Fitting a nanobody to a bacterial nucleotidyltransferase domain-containing protein

A surface that mixes nonpolar side chains with charged and backbone groups poses a double problem: a partner must cover the oily parts closely while compensating any polar group that it shields from water. The site studied here, formed by helices, strands and loops of a bacterial nucleotidyltransferase domain-containing protein, was such a surface. All structures and outcomes came from computational prediction rather than measurement, and real binding may differ.

The target sequence was: MSVQGGFQIREVVDWGAGERRRRRLEAELERIVAALPQLGVRRAILFGSLARGDVGGQSDLDLIFIVDTGEPFIERCGRFYQALAPAVGMDLLVYTPAELEAMRERPFLRHALRNAKVIYEA

The starting nanobody was: QLQLVESGGGLVQAGGSMRLSCAASGSIYRSIMGWHRQAPGKQRELVAAINRVPTPYDDSVKGRFTISRDNTKNTVYLQMNSLKVEDTAVYYCARADFSPGYKIYWGQGTQVTVSS

Modelled complex:
Amino acid sequence: MSVQGGFQIREVVDWGAGERRRRRLEAELERIVAALPQLGVRRAILFGSLARGDVGGQSDLDLIFIVDTGEPFIERCGRFYQALAPAVGMDLLVYTPAELEAMRERPFLRHALRNAKVIYEA
Amino acid sequence: QLQLVESGGGLVQAGGSMRLSCAASGSIYRSIMGWHRQAPGKQRELVAAINRVPTPYDDSVKGRFTISRDNTKNTVYLQMNSLKVEDTAVYYCARADFSPGYKIYWGQGTQVTVSS
Repeated sequence: MSVQGGFQIREVVDWGAGERRRRRLEAELERIVAALPQLGVRRAILFGSLARGDVGGQSDLDLIFIVDTGEPFIERCGRFYQALAPAVGMDLLVYTPAELEAMRERPFLRHALRNAKVIYEA
Repeated sequence: QLQLVESGGGLVQAGGSMRLSCAASGSIYRSIMGWHRQAPGKQRELVAAINRVPTPYDDSVKGRFTISRDNTKNTVYLQMNSLKVEDTAVYYCARADFSPGYKIYWGQGTQVTVSS
């Protein structure tokens, strides 16, 4: 428990910031999904705040792409990121099917995928 | 300027262990951090990467090497166990940020030499 020490946390709450951010994220997601077929993506999975429905004013897109590739992980993420040129913050993970299967039972992915949504499948 | 400083390299006997560190000059929370290595006469290859979610390891080091990070110190680590002579290489820390113009930043490298 954080000790407040007589300190009061005061916030100015902008009730519309999360909704405006959600609309921006959803618009960008729609553009990205439309581009996936020509990029050879087999499946795209949305996770994080947009998938959970708790978008804040600084939320990012959190996406997993499933592709067949021999590229090293960092380079493949860079290739897709550059090809999509997202207008919002985006965390992008690009796995092969074998890699996703090998990693899906790790605690973080198991938790993250609980509320994830498959948003594209070839 | 974004800087990556590797440390922890050196000489070690086969079967031994070594831990590499890479300190970043700024927050690594949203970054993909990676370790690559380059042996003499060979191409640079990915060893391991990490970000907010798990990432794959290279098959040749799977089970022997573990990547981890400490976001409060903006540092990533590579724990290397059961070292083999073929692990001898210069090890490079790499950072990639998800931002416009996605760019990979490299450290200067640290030598790991595994003797038989």

Residues were numbered sequentially along each chain, not by an antibody scheme. Every replacement was made in the nanobody, and each mutant was compared with the running best. At first this was the starting design, which had no reliable placement on the target.

The first mutant carried P54→V in CDR2, and predicted binding was reduced. Valine kept the position nonpolar while removing proline's restraint on the backbone. Neither design docked convincingly, so no contact could account for the loss, and proline was retained.

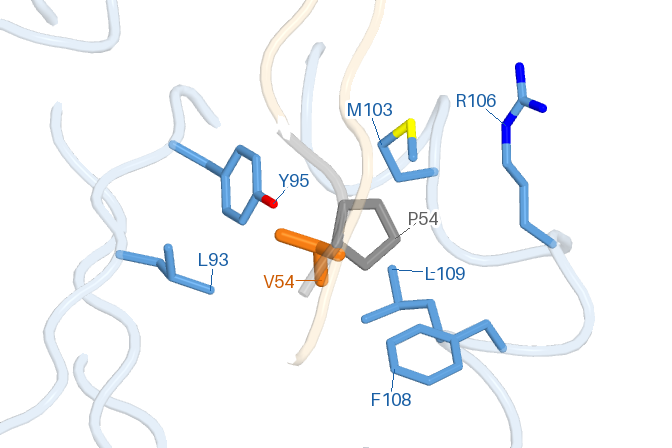
P54→V is shown with the old side chain in gray, the new one in orange, and target residues, including Y95, F108 and L109, in blue. These views use one predicted model apiece and draw its polar contacts as dashes; the text follows the consensus of the predictions, so the two can differ.

Combining T55→S in CDR2 with F98→S in CDR3 had a negative predicted effect. Both replacements removed nonpolar surface, a methyl group in one case and a whole ring in the other. The binding mode stayed uncertain, and neither was kept.

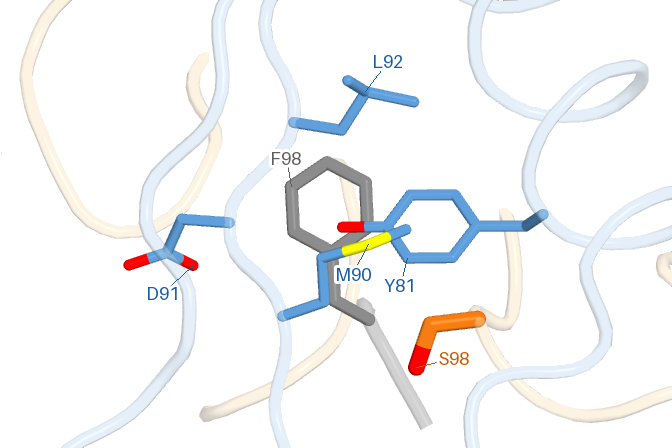
F98→S is shown with target Y81, M90, D91 and L92.

R52→T in CDR2, together with Y102→G in CDR3, was predicted to destabilize the complex. This mutant gave up a positive charge and an aromatic side chain at once, and without a dependable structure their costs could not be separated.

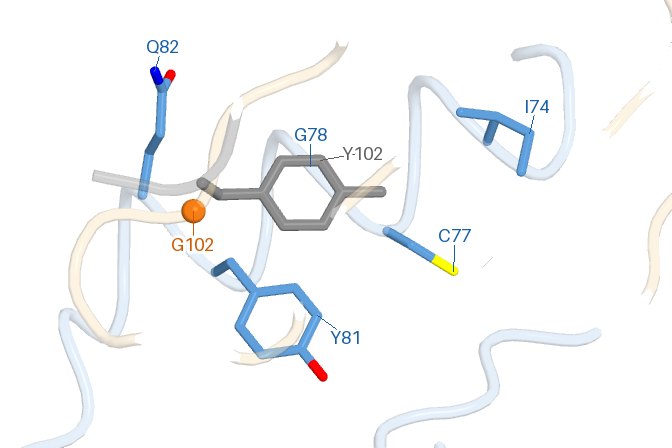
Y102→G is shown beside target I74, C77, G78, Y81 and Q82.

With F98→L and Y102→D, both in CDR3, predicted binding was reduced. The loop traded its rings at these positions for a branched hydrocarbon and a short acid, but its placement was too doubtful to say what they met.

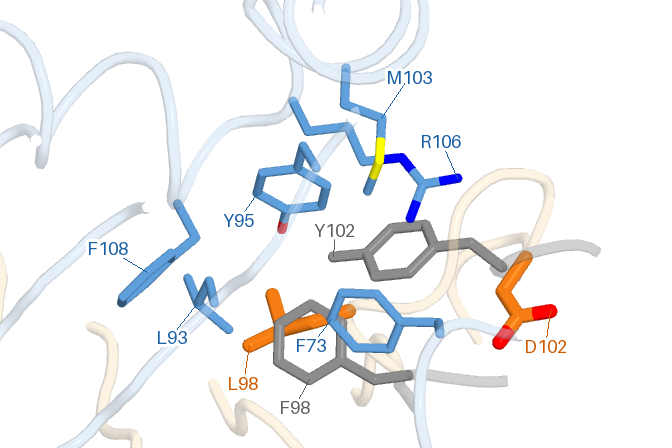
F98→L and Y102→D are shown near target F73, L93, Y95 and F108, with the old binder laid onto the new pose.

The single CDR3 replacement Y102→R had a negative predicted effect. Arginine is large and can donate hydrogen bonds, so these properties alone seemed a poor substitute for tyrosine, although no trustworthy contacts supported that inference.

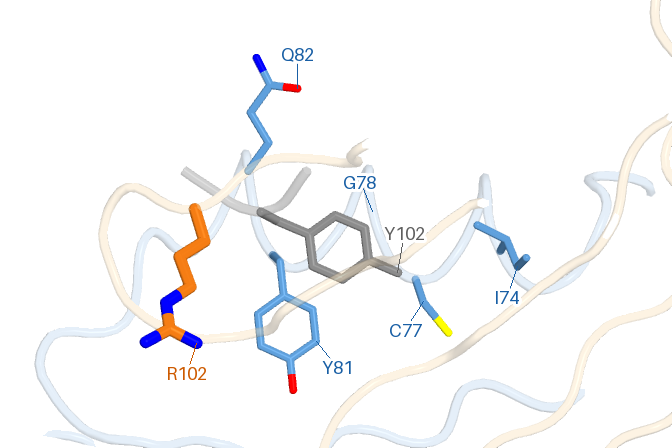
Y102→R is drawn with target I74, C77, G78, Y81 and Q82.

A mutant pairing N51→I in CDR2 with Y102→T in CDR3 was predicted to destabilize the complex. An amide became a hydrocarbon and a phenol became a small alcohol. The docking remained unresolved, as did the share of each replacement in the loss.

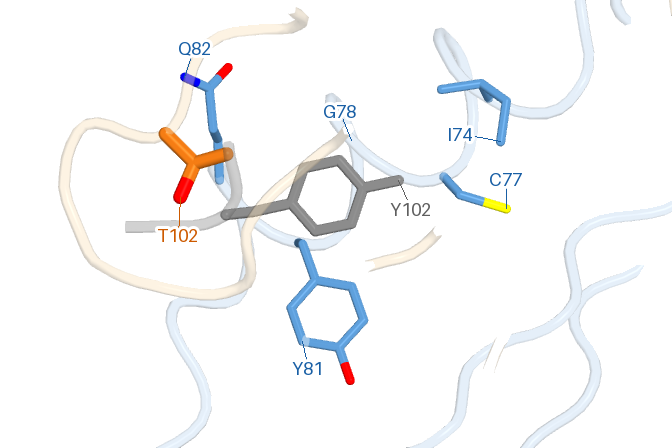
Y102→T is shown near target I74, C77, G78, Y81 and Q82.

F98→E and P100→V in CDR3 reduced predicted binding. They put a charge in place of a hydrophobic ring and removed a proline that may have shaped the loop. No credible interface emerged to show which mattered.

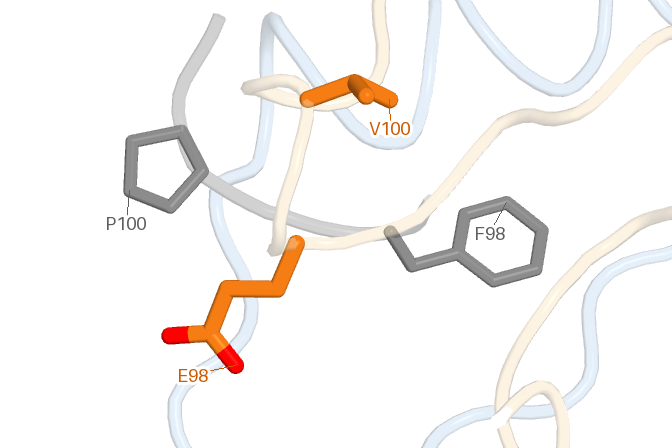
F98→E and P100→V are shown with the old binder laid onto the new pose and no target residue close enough to draw.

For the neighboring CDR3 replacements F98→Y and S99→G, the predicted effect was negative. The ring acquired a hydroxyl while the adjacent backbone became more flexible. The nanobody still had no settled position from which to read a cause.

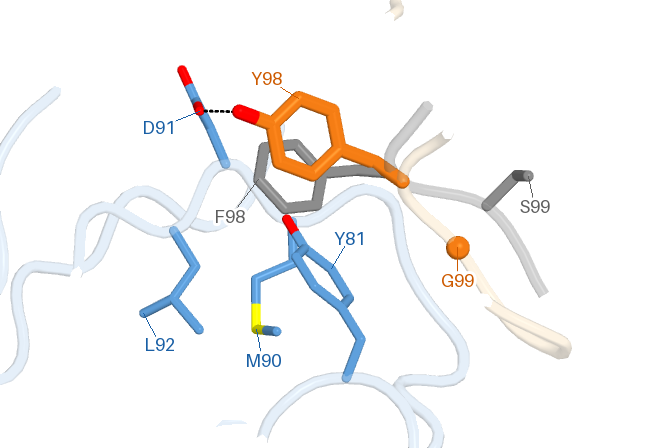
F98→Y and S99→G are shown with target Y81, M90, D91 and L92.

Made on its own, Y102→G was predicted to destabilize the complex. Removing this CDR3 side chain was thus unfavorable even with binder R52 intact. Lost aromatic surface and added loop freedom were both possible causes, and the uncertain structure could not distinguish them.

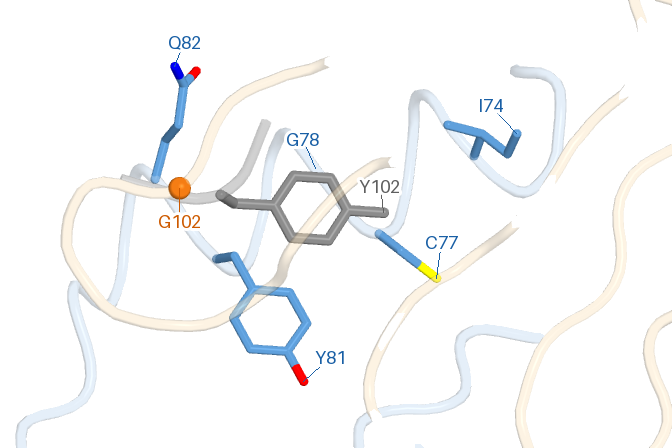
Y102→G is drawn among target I74, C77, G78, Y81 and Q82.

P54→E with T55→W in CDR2 left predicted binding essentially unchanged. Adding an acid and a bulky indole altered the loop's chemistry considerably, yet produced no well-defined complex. The starting design remained the running best.

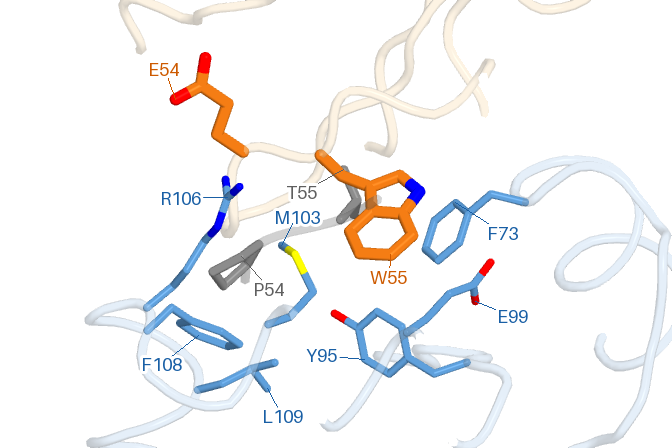
P54→E and T55→W are shown with target residues including F73, Y95, E99, R106 and F108.

When V53→L in CDR2 was combined with F98→Y in CDR3, predicted binding was greatly improved, and this mutant became the running best. The nanobody now took up a definite position. Its L53 lay against target F47, I64 and L93, a hydrophobic cluster that leucine may have reached more easily than the shorter valine. Its Y98 rested on target Y81, M90, D91 and L92, with a hydrogen bond from its backbone to Y81 and another from its hydroxyl to the backbone of L92.

Phenylalanine could not have supplied that hydroxyl. However, F98→Y had fared poorly alongside S99→G, and V53→L was not tested alone, so the gain could be assigned only to the pair.

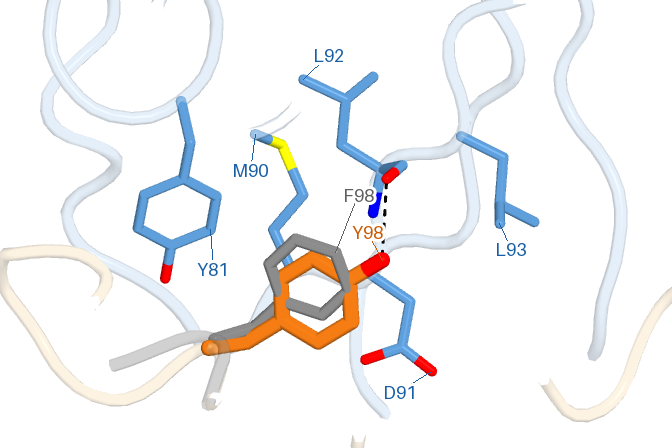
F98→Y is shown with target Y81, M90, D91, L92 and L93.

On this background, Y98→F with G101→Y in CDR3 had a strongly negative predicted effect, and neither was kept. Binder F98 lost the hydrogen bonds of the tyrosine and lay instead against target C77, G78 and Y81. The backbone of binder G101 had bonded to target Q82, which Y101 only grazed. Binder Y102 also lost its bond to the backbone of target I74 and its contact with C77, while binder P54 left target L109. New contacts, such as binder A49 with target I74 and binder Y57 with target F73, suggested that the whole nanobody had shifted. Either replacement could have caused this.

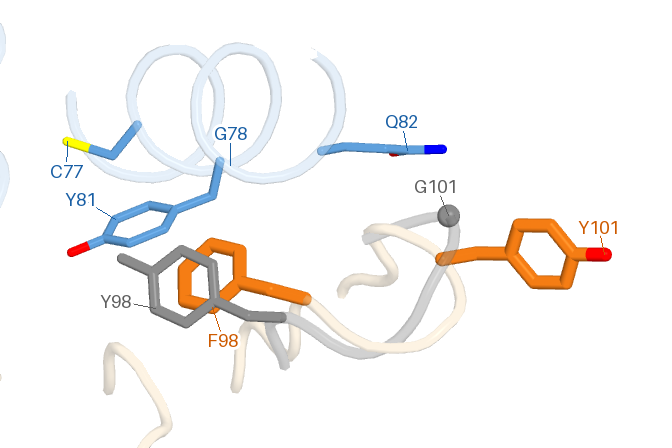
Y98→F and G101→Y are shown near target C77, G78, Y81 and Q82, with the old binder laid onto the new pose.

L53→M in CDR2 and Y102→T in CDR3 were together predicted to destabilize the complex severely. In the running best, L53 occupied the target's hydrophobic cluster, while Y102 covered target C77, G78 and Y81 and hydrogen-bonded to the backbone of I74. The mutant could no longer be placed reliably and was set aside. Threonine was probably too short to do tyrosine's work, and flexible methionine may have fitted less snugly than leucine.

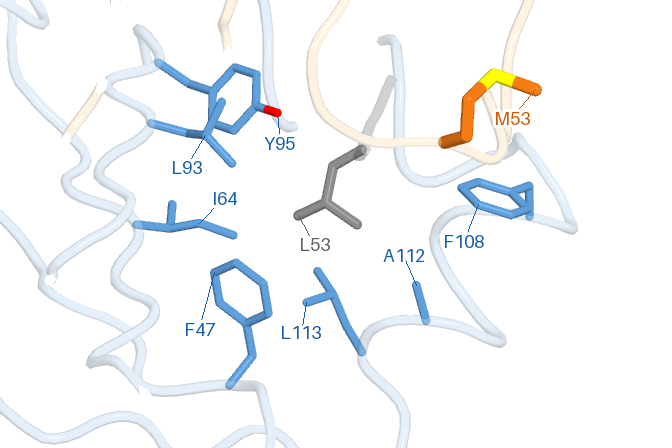
L53→M is shown with target residues including F47, I64, L93 and F108, with the mutant laid onto the earlier design's pose.

N51→S in CDR2 improved predicted binding and was carried into the running best. Asparagine had leaned on target L93, which the smaller serine scarcely reached. Meanwhile binder L53 gained contact with target F108, and binder P56 lost contact with target Y95. The benefit may have been indirect: removing a polar amide from beside a leucine could have let the loop settle more favorably.

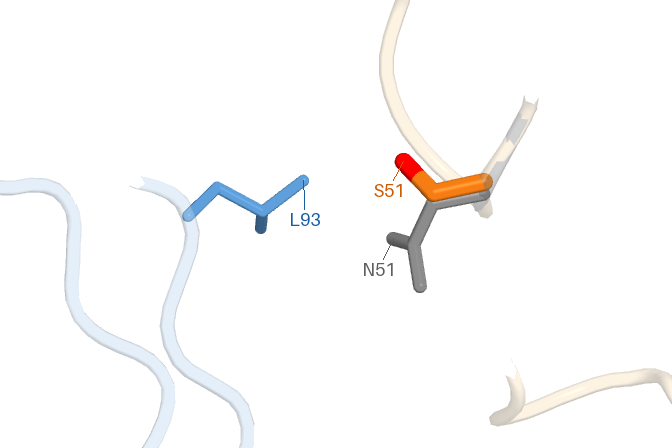
N51→S is shown beside target L93.

Predicted binding was sharply reduced by P54→G in CDR2 with Y102→F in CDR3, and the running best stood. Binder P54 had lain against target F108 and L109 and made a backbone hydrogen bond to Y95, whereas glycine merely brushed Y95, M103 and R106. Binder F102 still covered the target helix from I74 to Y81, but the hydroxyl bond to the I74 backbone was gone, as was the bond from its own backbone to target Q82. Binder T55 exchanged contact with target F73 for a hydrogen bond to R106, and binder P56 left target E99. The missing hydroxyl was a plausible cause, though both loops had changed.

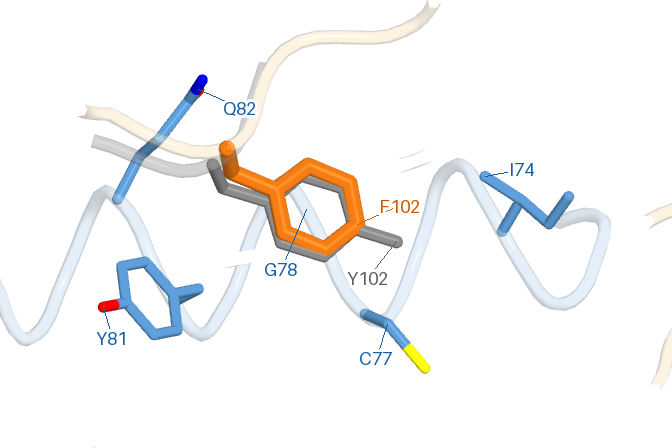
Y102→F is shown with target I74, C77, G78, Y81 and Q82.

The mutant carrying R30→Y in CDR1 and R52→V in CDR2 had greatly reduced predicted binding. Binder R30 had formed salt bridges with target D60, D62 and D91, and binder R52 with D62 and D91. The new tyrosine found no lasting partner, and the valine made only glancing contact with target F108. The clustered aspartates appeared to need a positive charge opposite them, which neither replacement offered. Both arginines were retained.

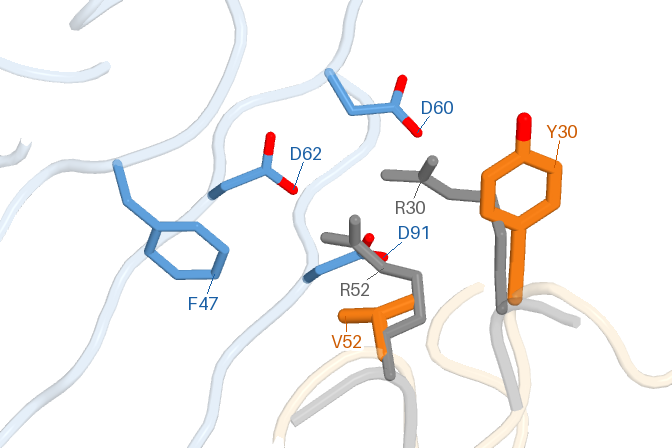
R30→Y and R52→V are shown with target F47, D60, D62 and D91.

A96→G in CDR3 was predicted to destabilize the complex greatly, so alanine stayed. Its own contacts did not explain this, since both residues only skimmed target I74. Elsewhere, framework L46 of the binder lost contact with target P72, and binder L53 with target I64. Alanine may have supported the base of CDR3, where glycine would permit more motion and leave a small gap.

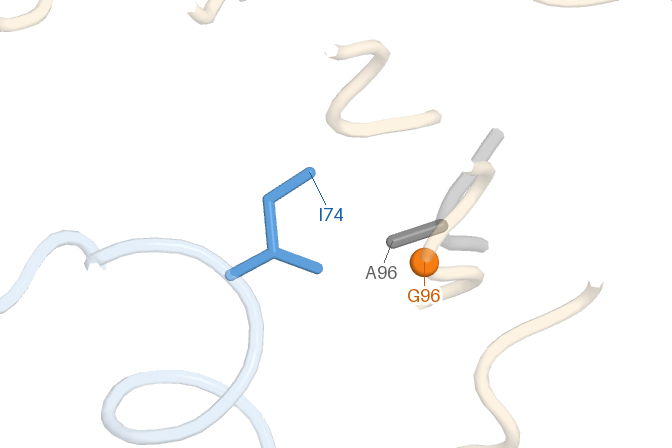
A96→G is shown beside target I74.

P54→G with P56→L, both in CDR2, had a positive predicted effect, and the mutant became the running best. Glycine again gave up proline's contacts with target Y95, F108 and L109, and only approached M103. Binder L56 kept the contacts of P56 with target F73 and E99 and also reached Y95. Binder I32 gained contact with target L93, and binder A49 with target F73, while binder L46, L53 and T55 parted from target P72, F108 and F73, respectively.

A loop freed of both prolines may have been able to press leucine onto the aromatic surface. Because P54→G was tolerated here, its earlier poor outcome with Y102→F pointed more toward the missing hydroxyl, although L56 might instead have compensated for a real cost of glycine.

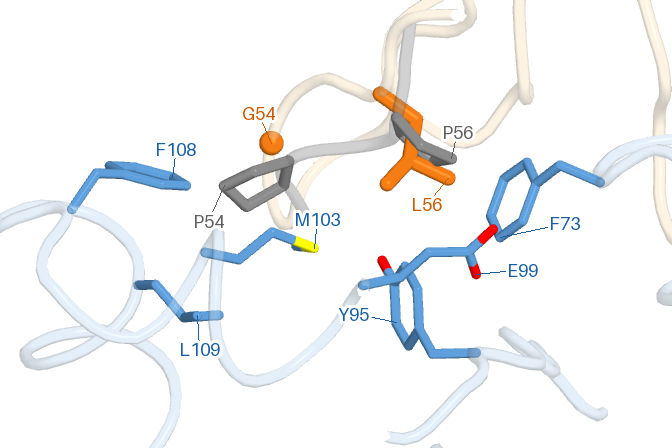
P54→G and P56→L are shown with target F73, Y95, E99, M103, F108 and L109.

This mutant was the best design overall, carrying N51→S, V53→L, P54→G, P56→L and F98→Y. Its predicted binding was greatly improved over the start, and its interface was modelled with confidence. Its sequence was: QLQLVESGGGLVQAGGSMRLSCAASGSIYRSIMGWHRQAPGKQRELVAAISRLGTLYDDSVKGRFTISRDNTKNTVYLQMNSLKVEDTAVYYCARADYSPGYKIYWGQGTQVTVSS

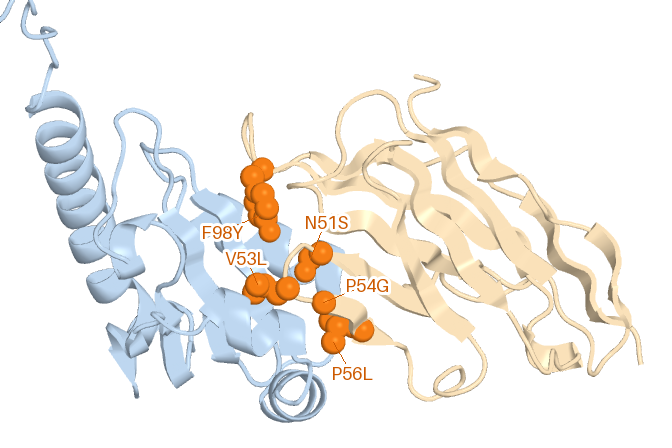
The whole final complex is shown with the target in pale blue, the binder in pale orange, and side chains that differ from the start as orange spheres.

The predictions favored a binder that met each part of this site with matching chemistry. Opposite target D62 and D91, they favored arginines at binder positions 30 and 52. For the nonpolar surface, they favored aliphatic side chains: binder L53 against target F47, I64, L93 and L109, and binder L56 against target F73 and Y95. Binder I32, L46 and A49 added further cover for target F73, binder I104 met target I74, and binder T55 hydrogen-bonded to target R106. In CDR3, tyrosines were preferred at 98 and 102, each combining ring contact with a hydroxyl bond to the target backbone, at L92 and I74 respectively. Serine was preferred to asparagine at binder position 51, and alanine to glycine at 96.

The predictions argued against removing the arginines together, trimming A96, or giving up either tyrosine, even for phenylalanine, although much of that evidence came from paired replacements. Glycine at binder position 54 was favored only in the company of leucine at 56.